# Fitting a minibinder to an archaeal THUMP domain-containing protein

A phenylalanine stands on a helix of the target, its aromatic ring flanked in sequence by an arginine and a glutamate. The target is a THUMP domain-containing protein from Archaea, possibly a single domain of it, and the design is a 72-residue minibinder. Every structure here is computed, and every outcome is a computed judgement of the interface, not a measurement.

Target sequence: MEEANLLVTFDPENRFEARYEVEEMLKEVGEEDPNFLCSRVHGLFQLHVDMDPKEIAKKLDSLCREDPSRFWYTYHWIPVEKWCSSTIEEMSRIVKEFAGRIQPEERWRMRIDKRLYEKYHTQELIEELTKHVDRPKVDLENPNKTIRIEIIGERAGLSLLKPREHFSVNDVKDEVLTTKK

Starting binder: RRRYFRDRREEALYELGAIRVNLRRAGSDSEARAELAAALAAFERRYREFVDGDDPEIRDEFERIRAALRRR

Predicted complex (target, then binder):
């Protein structure tokens, strides 16, 4: 049984264009046969890829910086390391594990996105889950590592990401535009 | 090319999506645009039941692409 290790967001009105863009960009970085898993969420591809998804995200970030026009239909490319149920207890277990991978001198933050989930507000989740991160340097703007949580109904995908290991197409395009004029 | 699609309608929509992505990349390249015009003509023959039928999503997208290929 395969679980998704890469999430890609897009405008659901352009689902087929976005799928083609995903397949072509993954082929460009050497991932020629991504497995598109079933997704209950409009505007979200859930993929299983053989290459390290963090390396894929970094390579795509570089491609986008070289030629932003190659990305028109996708928004965010988000690696996922672990899945659990979307209960506080299960997410806390993984967050505590990730906290051990954050050095005391490293700046960190938590980011939570929710889909098909109404049990807790984002602020409540952050308050409950960050209790398990015994690391003093919180920085929302310039973290060394981000605990990223993607809640989809009864499941949660979690990853610990360095800068550029989350590939945000529009953020990269904006950076390129302001640097090059 | 190996693609898993539930039915012919989804295959058609994917092919139109691919043509649309490649049209954006072609820009004003006349050779690339001629290849896409040929691809769209082949699409029309293969999926005539959708292009001529009551499927507004496929018909509208097909016509949008056809207009874009004729203009620029």
């Amino acid at each position: 049984m395969e679980e998704a290790n890469l999430l890609v967001t897009f405008d659901p009105e352009n689902r087929f264009e976005a799928r083609y863009e995903v397949e072509e960009m993954l082929k460009e970085v050497g991932e020629e046969d991504p497995n598109f898993l079933c997704s209950r969420v409009h505007g979200l591809f859930q993929l299983h890829v053989d290459m390290d998804p963090k390396e894929i995200a970094k390579k795509l970030d570089s491609l986008c910086r070289e030629d932003p026009s190659r990305f028109w239909y996708t928004y965010h490319w988000i690696p996922v390391e672990k899945w659990c149920s979307s209960t506080i207890e299960e997410m806390s277990r993984i967050v505590k594990e990730f906290a051990g991978r954050i050095q005391p001198e490293e700046r960190w933050r938590m980011r939570i996105d929710k889909r098909l989930y109404e049990k807790y507000h984002t602020q409540e989740l952050i308050e409950e889950l960050t209790k398990h991160v015994d690391r003093p340097k919180v920085d929302l703007e310039n973290p060394n590592k981000t605990i990223r949580i993607e809640i989809i109904g009864e499941r949660a995908g979690l990853s610990l990401l360095k800068p550029r290991e989350h590939f945000s197409v529009n953020d990269v395009k904006d950076e390129v535009l302001t640097t090059k004029k | 090319r190996r693609r898993y699609f539930r039915d012919r309608r989804e295959e058609a929509l994917y092919e139109l999506g691919a043509i649309r992505v490649n049209l954006r990349r072609a820009g004003s390249d006349s050779e690339a645009r001629a290849e896409l015009a040929a691809a769209l003509a082949a699409f029309e023959r293969r999926y005539r039941e959708f292009v001529d039928g009551d499927d507004p999503e496929i018909r509208d997208e097909f016509e949008r692409i056809r207009a874009a290929l004729r203009r620029r």

Each variant changes the binder, starting from the best design so far.

## The binder's helical surface

What does R to A at position 48, in helix 2, do?

Prediction: Binding is expected to stay about the same. Neither version has a dependable placement on the target, so there are no contacts to interpret. The starting design stays.

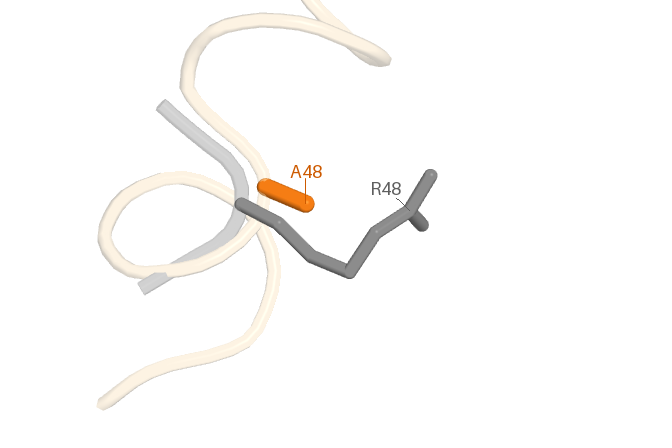
R to A at position 48, old side chain gray and new orange, with no target residue (blue in close-ups) near enough to draw. Each close-up shows one of several predicted models, with close polar atoms joined by dashes; only those that persist from model to model count as bonds in the text.

How does helix 1 respond to G to N at position 17 with N to V at position 22?

Prediction: This variant is predicted to bind more weakly and is dropped. Its placement remains uncertain, leaving the cause unknown.

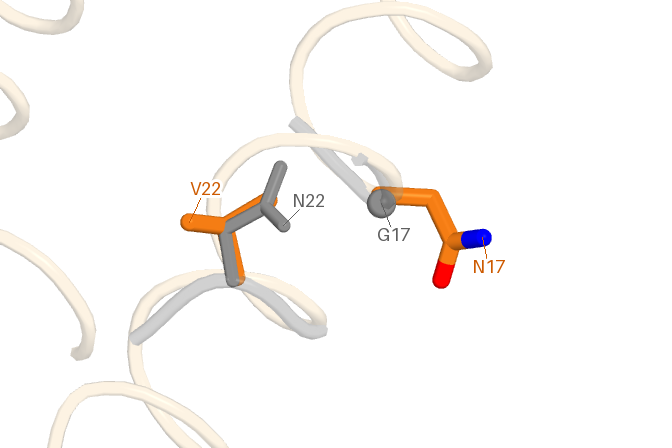
G to N at position 17 and N to V at position 22, with the old binder laid onto the new pose.

What about G to A at position 17 with N to D at position 22?

Prediction: The pair is predicted to boost binding, and both changes carry forward. The binder now takes a definite position, with its A17 against target F16 and E17, and its D22 touching and hydrogen-bonding to target Y20. Alanine favors helices and aspartate readily accepts a tyrosine's hydrogen bond, so either change could be responsible.

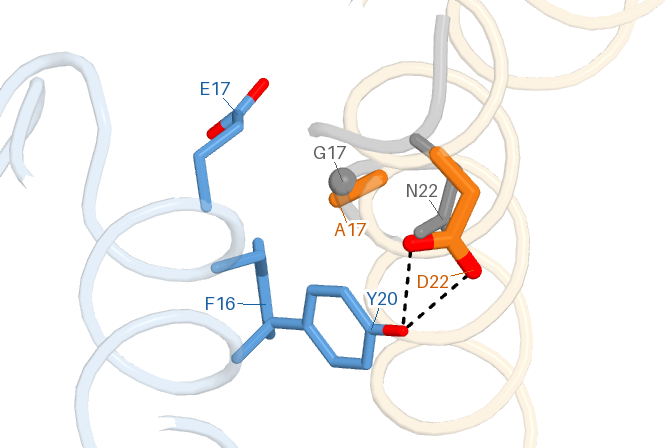
G to A at position 17 and N to D at position 22, with target F16, E17 and Y20.

## Helix 1 and the leading loop

Does E to D at position 10 matter?

Prediction: Modelled binding is essentially unchanged, so glutamate stays. Both acids form a salt bridge with target R15 and rest against target F16, suggesting that either length can deliver the charge.

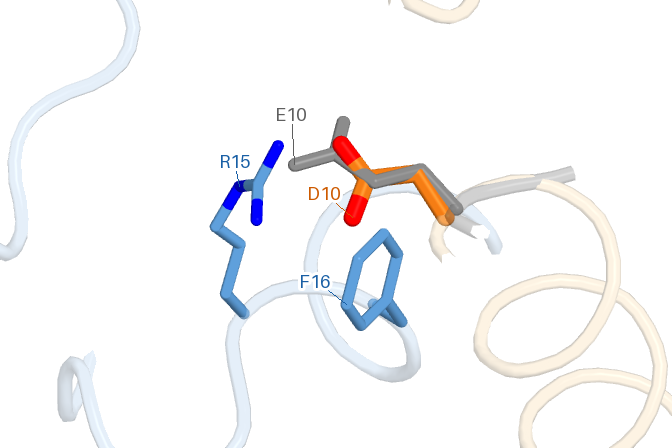
E to D at position 10, with target R15 and F16.

What follows from R to H at position 3, in the leading loop?

Prediction: Binding is expected to hold level, and arginine remains. Its salt bridge to target E23 becomes a hydrogen bond from histidine, which also leans on target F36. The exchange appears roughly even.

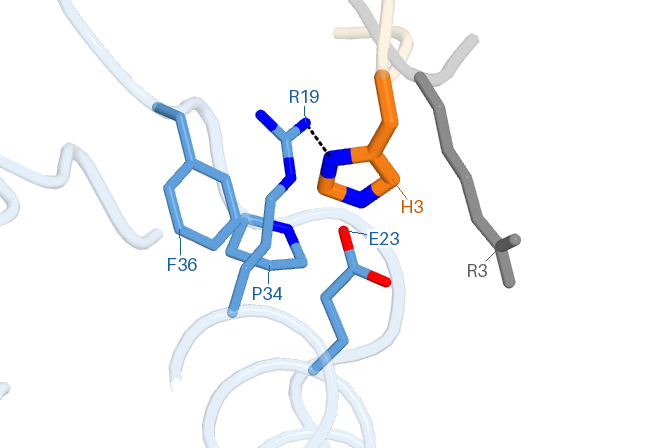
R to H at position 3, with target R19, E23, P34 and F36.

How does R to W at position 20, in helix 1, fare?

Prediction: The variant is predicted to bind more tightly and becomes the best design so far. Arginine lies against target E17 in a salt bridge, whereas tryptophan only grazes target E17 and Y73. These contacts do not explain the gain.

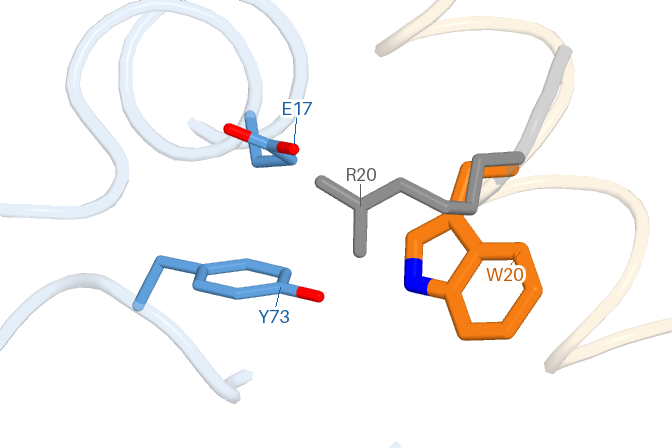
R to W at position 20, with target E17 and Y73.

What if helix 1 takes A to L at position 18 and R to M at position 24?

Prediction: Together they are predicted to diminish binding sharply, and neither is kept. Beforehand, binder A18 sits against target Y20 and binder R24 against target W72; afterwards, no reliable arrangement emerges. Leucine may crowd the tyrosine, but the two changes cannot be separated.

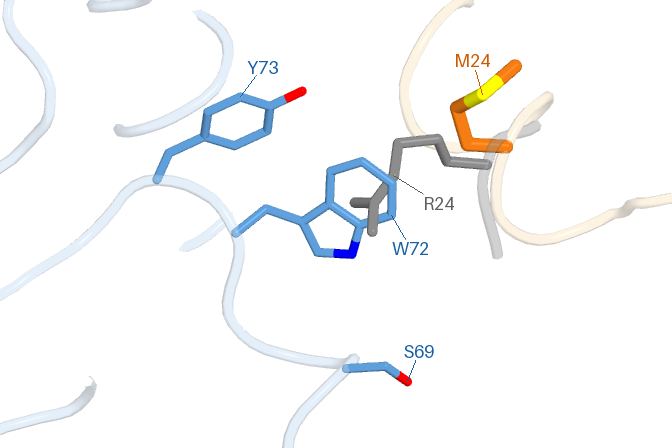
R to M at position 24, with target S69, W72 and Y73.

What comes of reversing a loop charge, R to E at position 6?

Prediction: The design is predicted to bind more weakly, so arginine stays. Neither residue keeps a lasting contact with the target, and the interface offers no direct explanation.

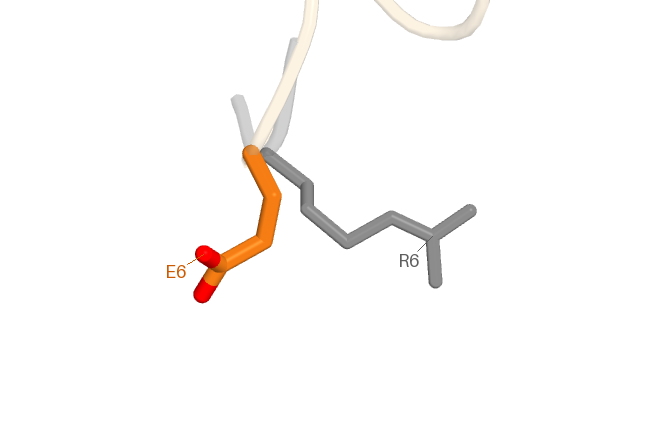
R to E at position 6, with no target residue near enough to draw.

What happens with Y to F at position 14, in helix 1?

Prediction: This change is predicted to diminish binding and is set aside. Both rings nestle against target F16, R19 and Y20, but phenylalanine lacks the hydroxyl that hydrogen-bonds to target E23. That loss seems to outweigh gains elsewhere: binder F5 meets target F16, and binder R25 trades a like-charge encounter with target R70 for a hydrogen bond to its backbone.

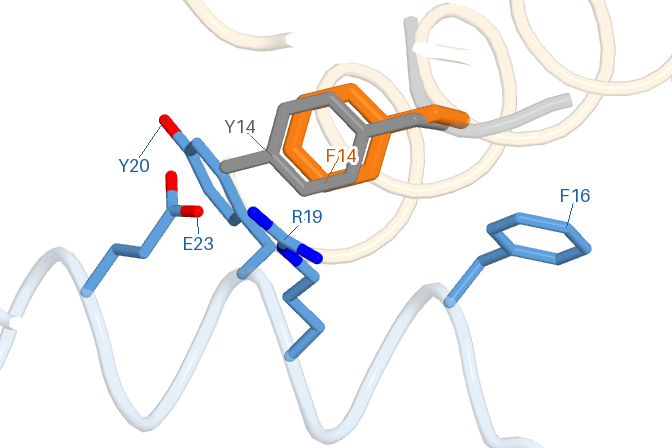
Y to F at position 14, with target F16, R19, Y20 and E23.

And Y to N at position 4, back in the loop?

Prediction: Tighter binding is predicted, and asparagine carries forward. Tyrosine only brushes target R19, while asparagine lightly touches target R19, N35 and F36. Neighboring binder F5 now settles against target F16, so the benefit may come from how the loop lies.

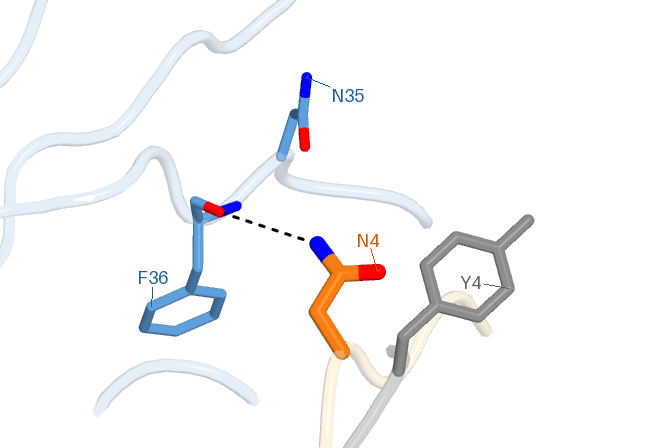
Y to N at position 4, with target N35 and F36.

What is the effect of E to W at position 10?

Prediction: The variant is predicted to bind far more weakly and is discarded. Glutamate pairs with target R15 and touches target F16; with tryptophan, the binder has no trustworthy placement. Since aspartate is tolerated here, lost charge, added bulk or both are likely causes.

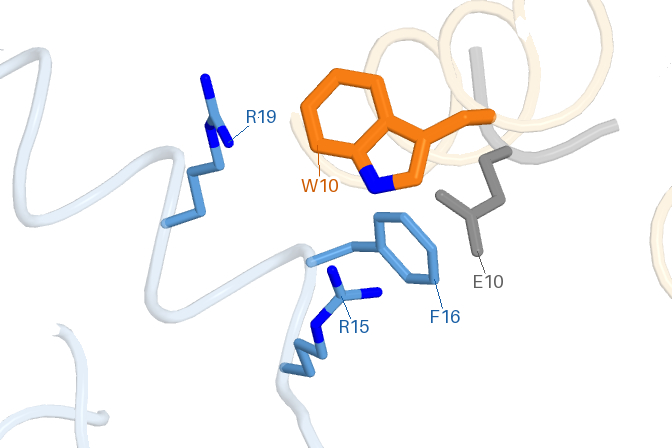
E to W at position 10, with target R15, F16 and R19.

## The edges of the interface

How does E to R at position 61, in helix 3, play out?

Prediction: The reversal is predicted to boost binding and joins the best design so far. Glutamate puts a negative charge beside target E17. Arginine instead forms a salt bridge with it and hydrogen-bonds to the backbone of target E13. Turning repulsion into attraction plausibly explains the gain, although binder R25 loses a salt bridge to target D67.

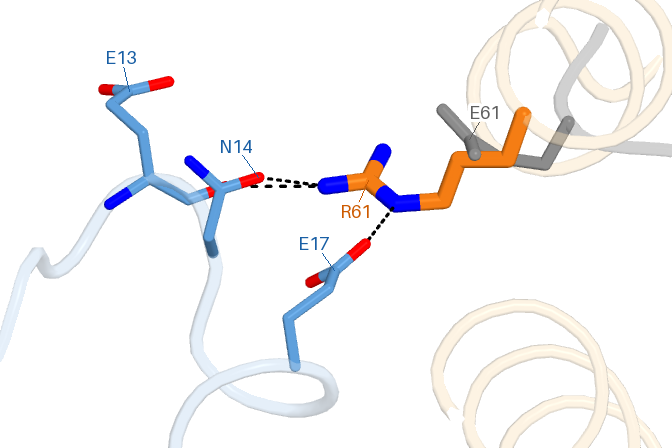
E to R at position 61, with target E13, N14 and E17.

What does R to Q at position 25, in helix 1, bring?

Prediction: Computed binding is about the same, so arginine is retained. Glutamine removes a positive charge near target R70 and hydrogen-bonds to the backbone of target S69. This looks favorable, and the contacts leave the lack of benefit unexplained.

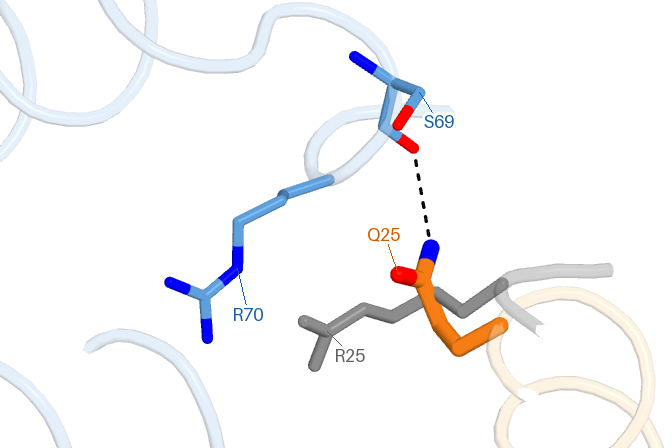
R to Q at position 25, with target S69 and R70.

What if R to H at position 2 accompanies R to F at position 24?

Prediction: The combination is predicted to bind more weakly and is not adopted. In the loop, histidine keeps a faint contact with target D33 but loses one with target R19. Phenylalanine still rests on target W72 but cannot make arginine's hydrogen bond to target Y73. Binder R61 also loses its bond to the backbone of target E13. Any of these losses could contribute.

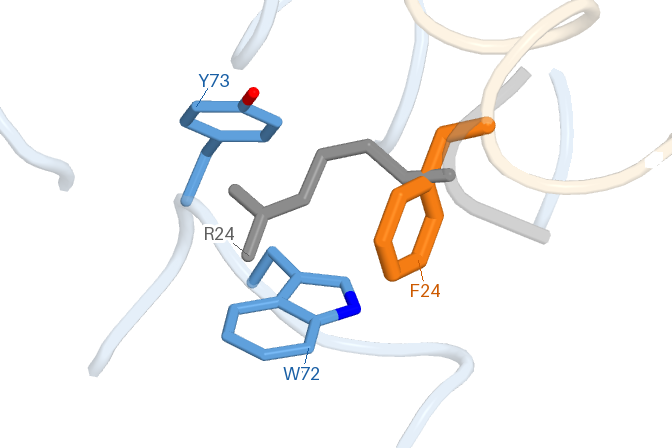
R to F at position 24, with target W72 and Y73.

## Around the middle of helix 1

How does Y to M at position 14 compare?

Prediction: Methionine is predicted to diminish binding, so tyrosine stays. It touches target R19 and Y20 as tyrosine does, plus target F16, but makes no hydrogen bond to target E23. Binder R3 also loses its salt bridge to that glutamate, and binder F5 leaves target F16 and R19. Both replacements tried here lack the hydroxyl, which suggests that it matters.

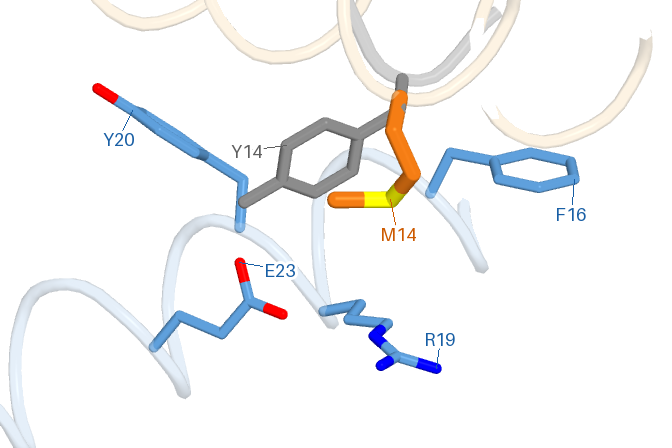
Y to M at position 14, with target F16, R19, Y20 and E23.

Where does A to W at position 17 lead?

Prediction: Much weaker binding is predicted, and alanine remains. Its methyl group fits against target F16 and E17, whereas the tryptophan variant finds no settled position. There is probably too little room for the large ring.

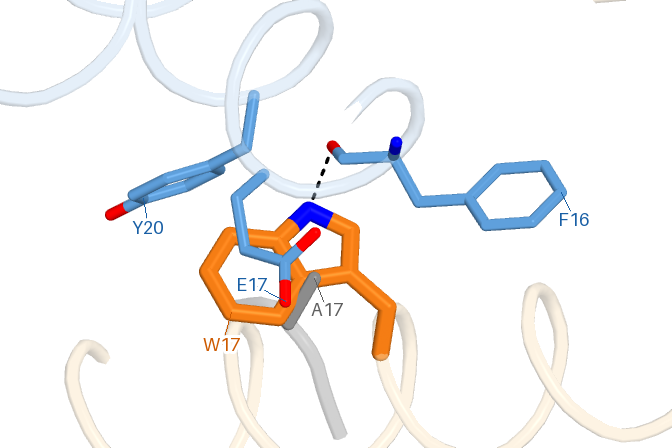
A to W at position 17, with target F16, E17 and Y20.

What does W to R at position 20 do in the present design?

Prediction: Restoring arginine is predicted to diminish binding, so tryptophan is kept. By now tryptophan hydrogen-bonds to target Y73. Arginine gives that up to pair with target E17, while binder R64 loses its own salt bridge there and binder R61 its bond to the backbone of target E13. The arginines may be competing for one acid, though tryptophan is also preferred before R61 arrives.

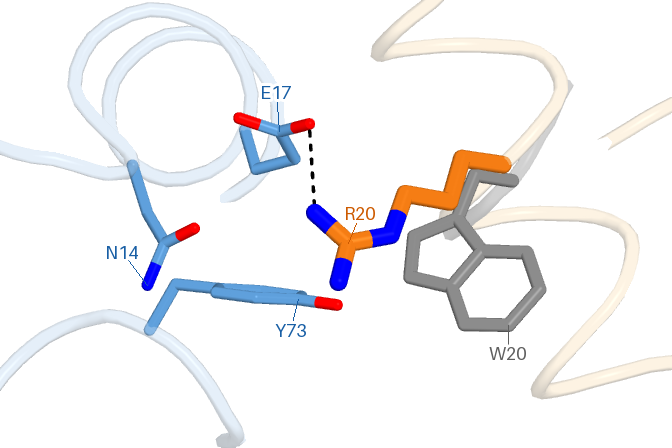
W to R at position 20, with target N14, E17 and Y73.

What results from R to N at position 3 with V to P at position 21?

Prediction: This variant is predicted to bind far more weakly, and both changes are dropped. Asparagine swaps the salt bridge to target E23 for a hydrogen bond to the backbone of target F36. Valine touches target E17, Y20 and Y73, but proline reaches only Y20. Binder E10, W20 and D22 also lose their polar links to target R15, Y73 and Y20, respectively. Proline may distort helix 1, although it is not tested alone.

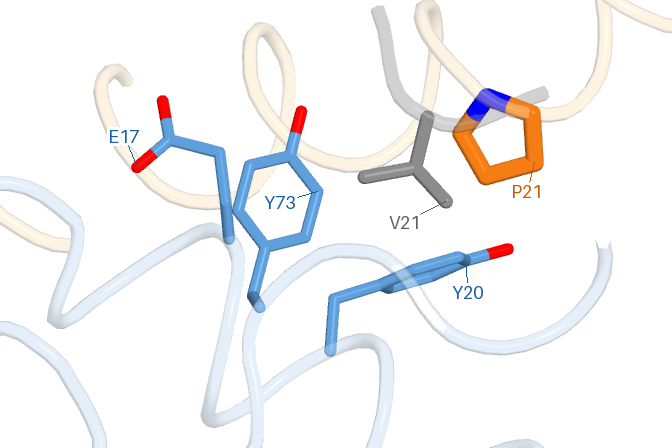
V to P at position 21, with target E17, Y20 and Y73.

## The whole interface

The best design overall carries Y to N at position 4, G to A at position 17, R to W at position 20, N to D at position 22 and E to R at position 61. It is predicted to bind far more tightly than the start, with a confidently modelled interface.

Final binder: RRRNFRDRREEALYELAAIWVDLRRAGSDSEARAELAAALAAFERRYREFVDGDDPEIRDRFERIRAALRRR

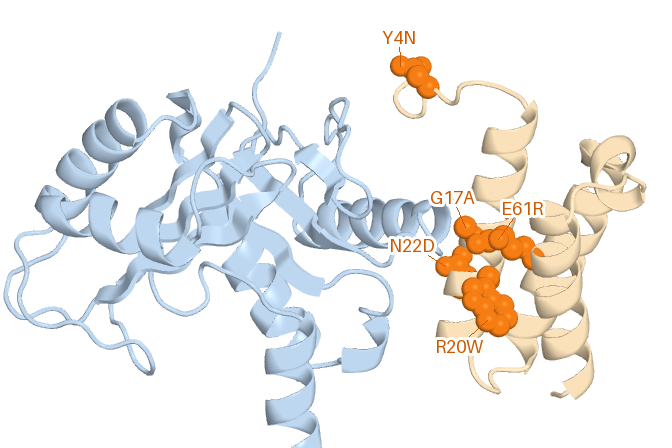
The final complex, target pale blue and binder pale orange, with side chains that differ from the start as orange spheres.

The predictions favor an intact helix laid across target F16 and Y20. Binder L13, A17, A18 and V21 supply the nonpolar face, helped by F5 from the loop, where asparagine is preferred to tyrosine at position 4.

Around that face, they favor matched polar partners: an acid at binder position 10 for target R15, tyrosine at 14 for target E23, and arginine at 61, alongside binder R64, for target E17. Binder W20 and R24 donate hydrogen bonds to target Y73, and binder D22 accepts one from target Y20. Binder positions 3 and 25 appear more forgiving, tolerating histidine and glutamine, respectively.

The predictions argue against tryptophan at binder position 10 or 17, losing the hydroxyl at 14, glutamate at 6 or 61, and arginine at 20. Leucine at 18, proline at 21 and nonpolar residues at 24 also look best avoided, though that evidence comes only from paired changes.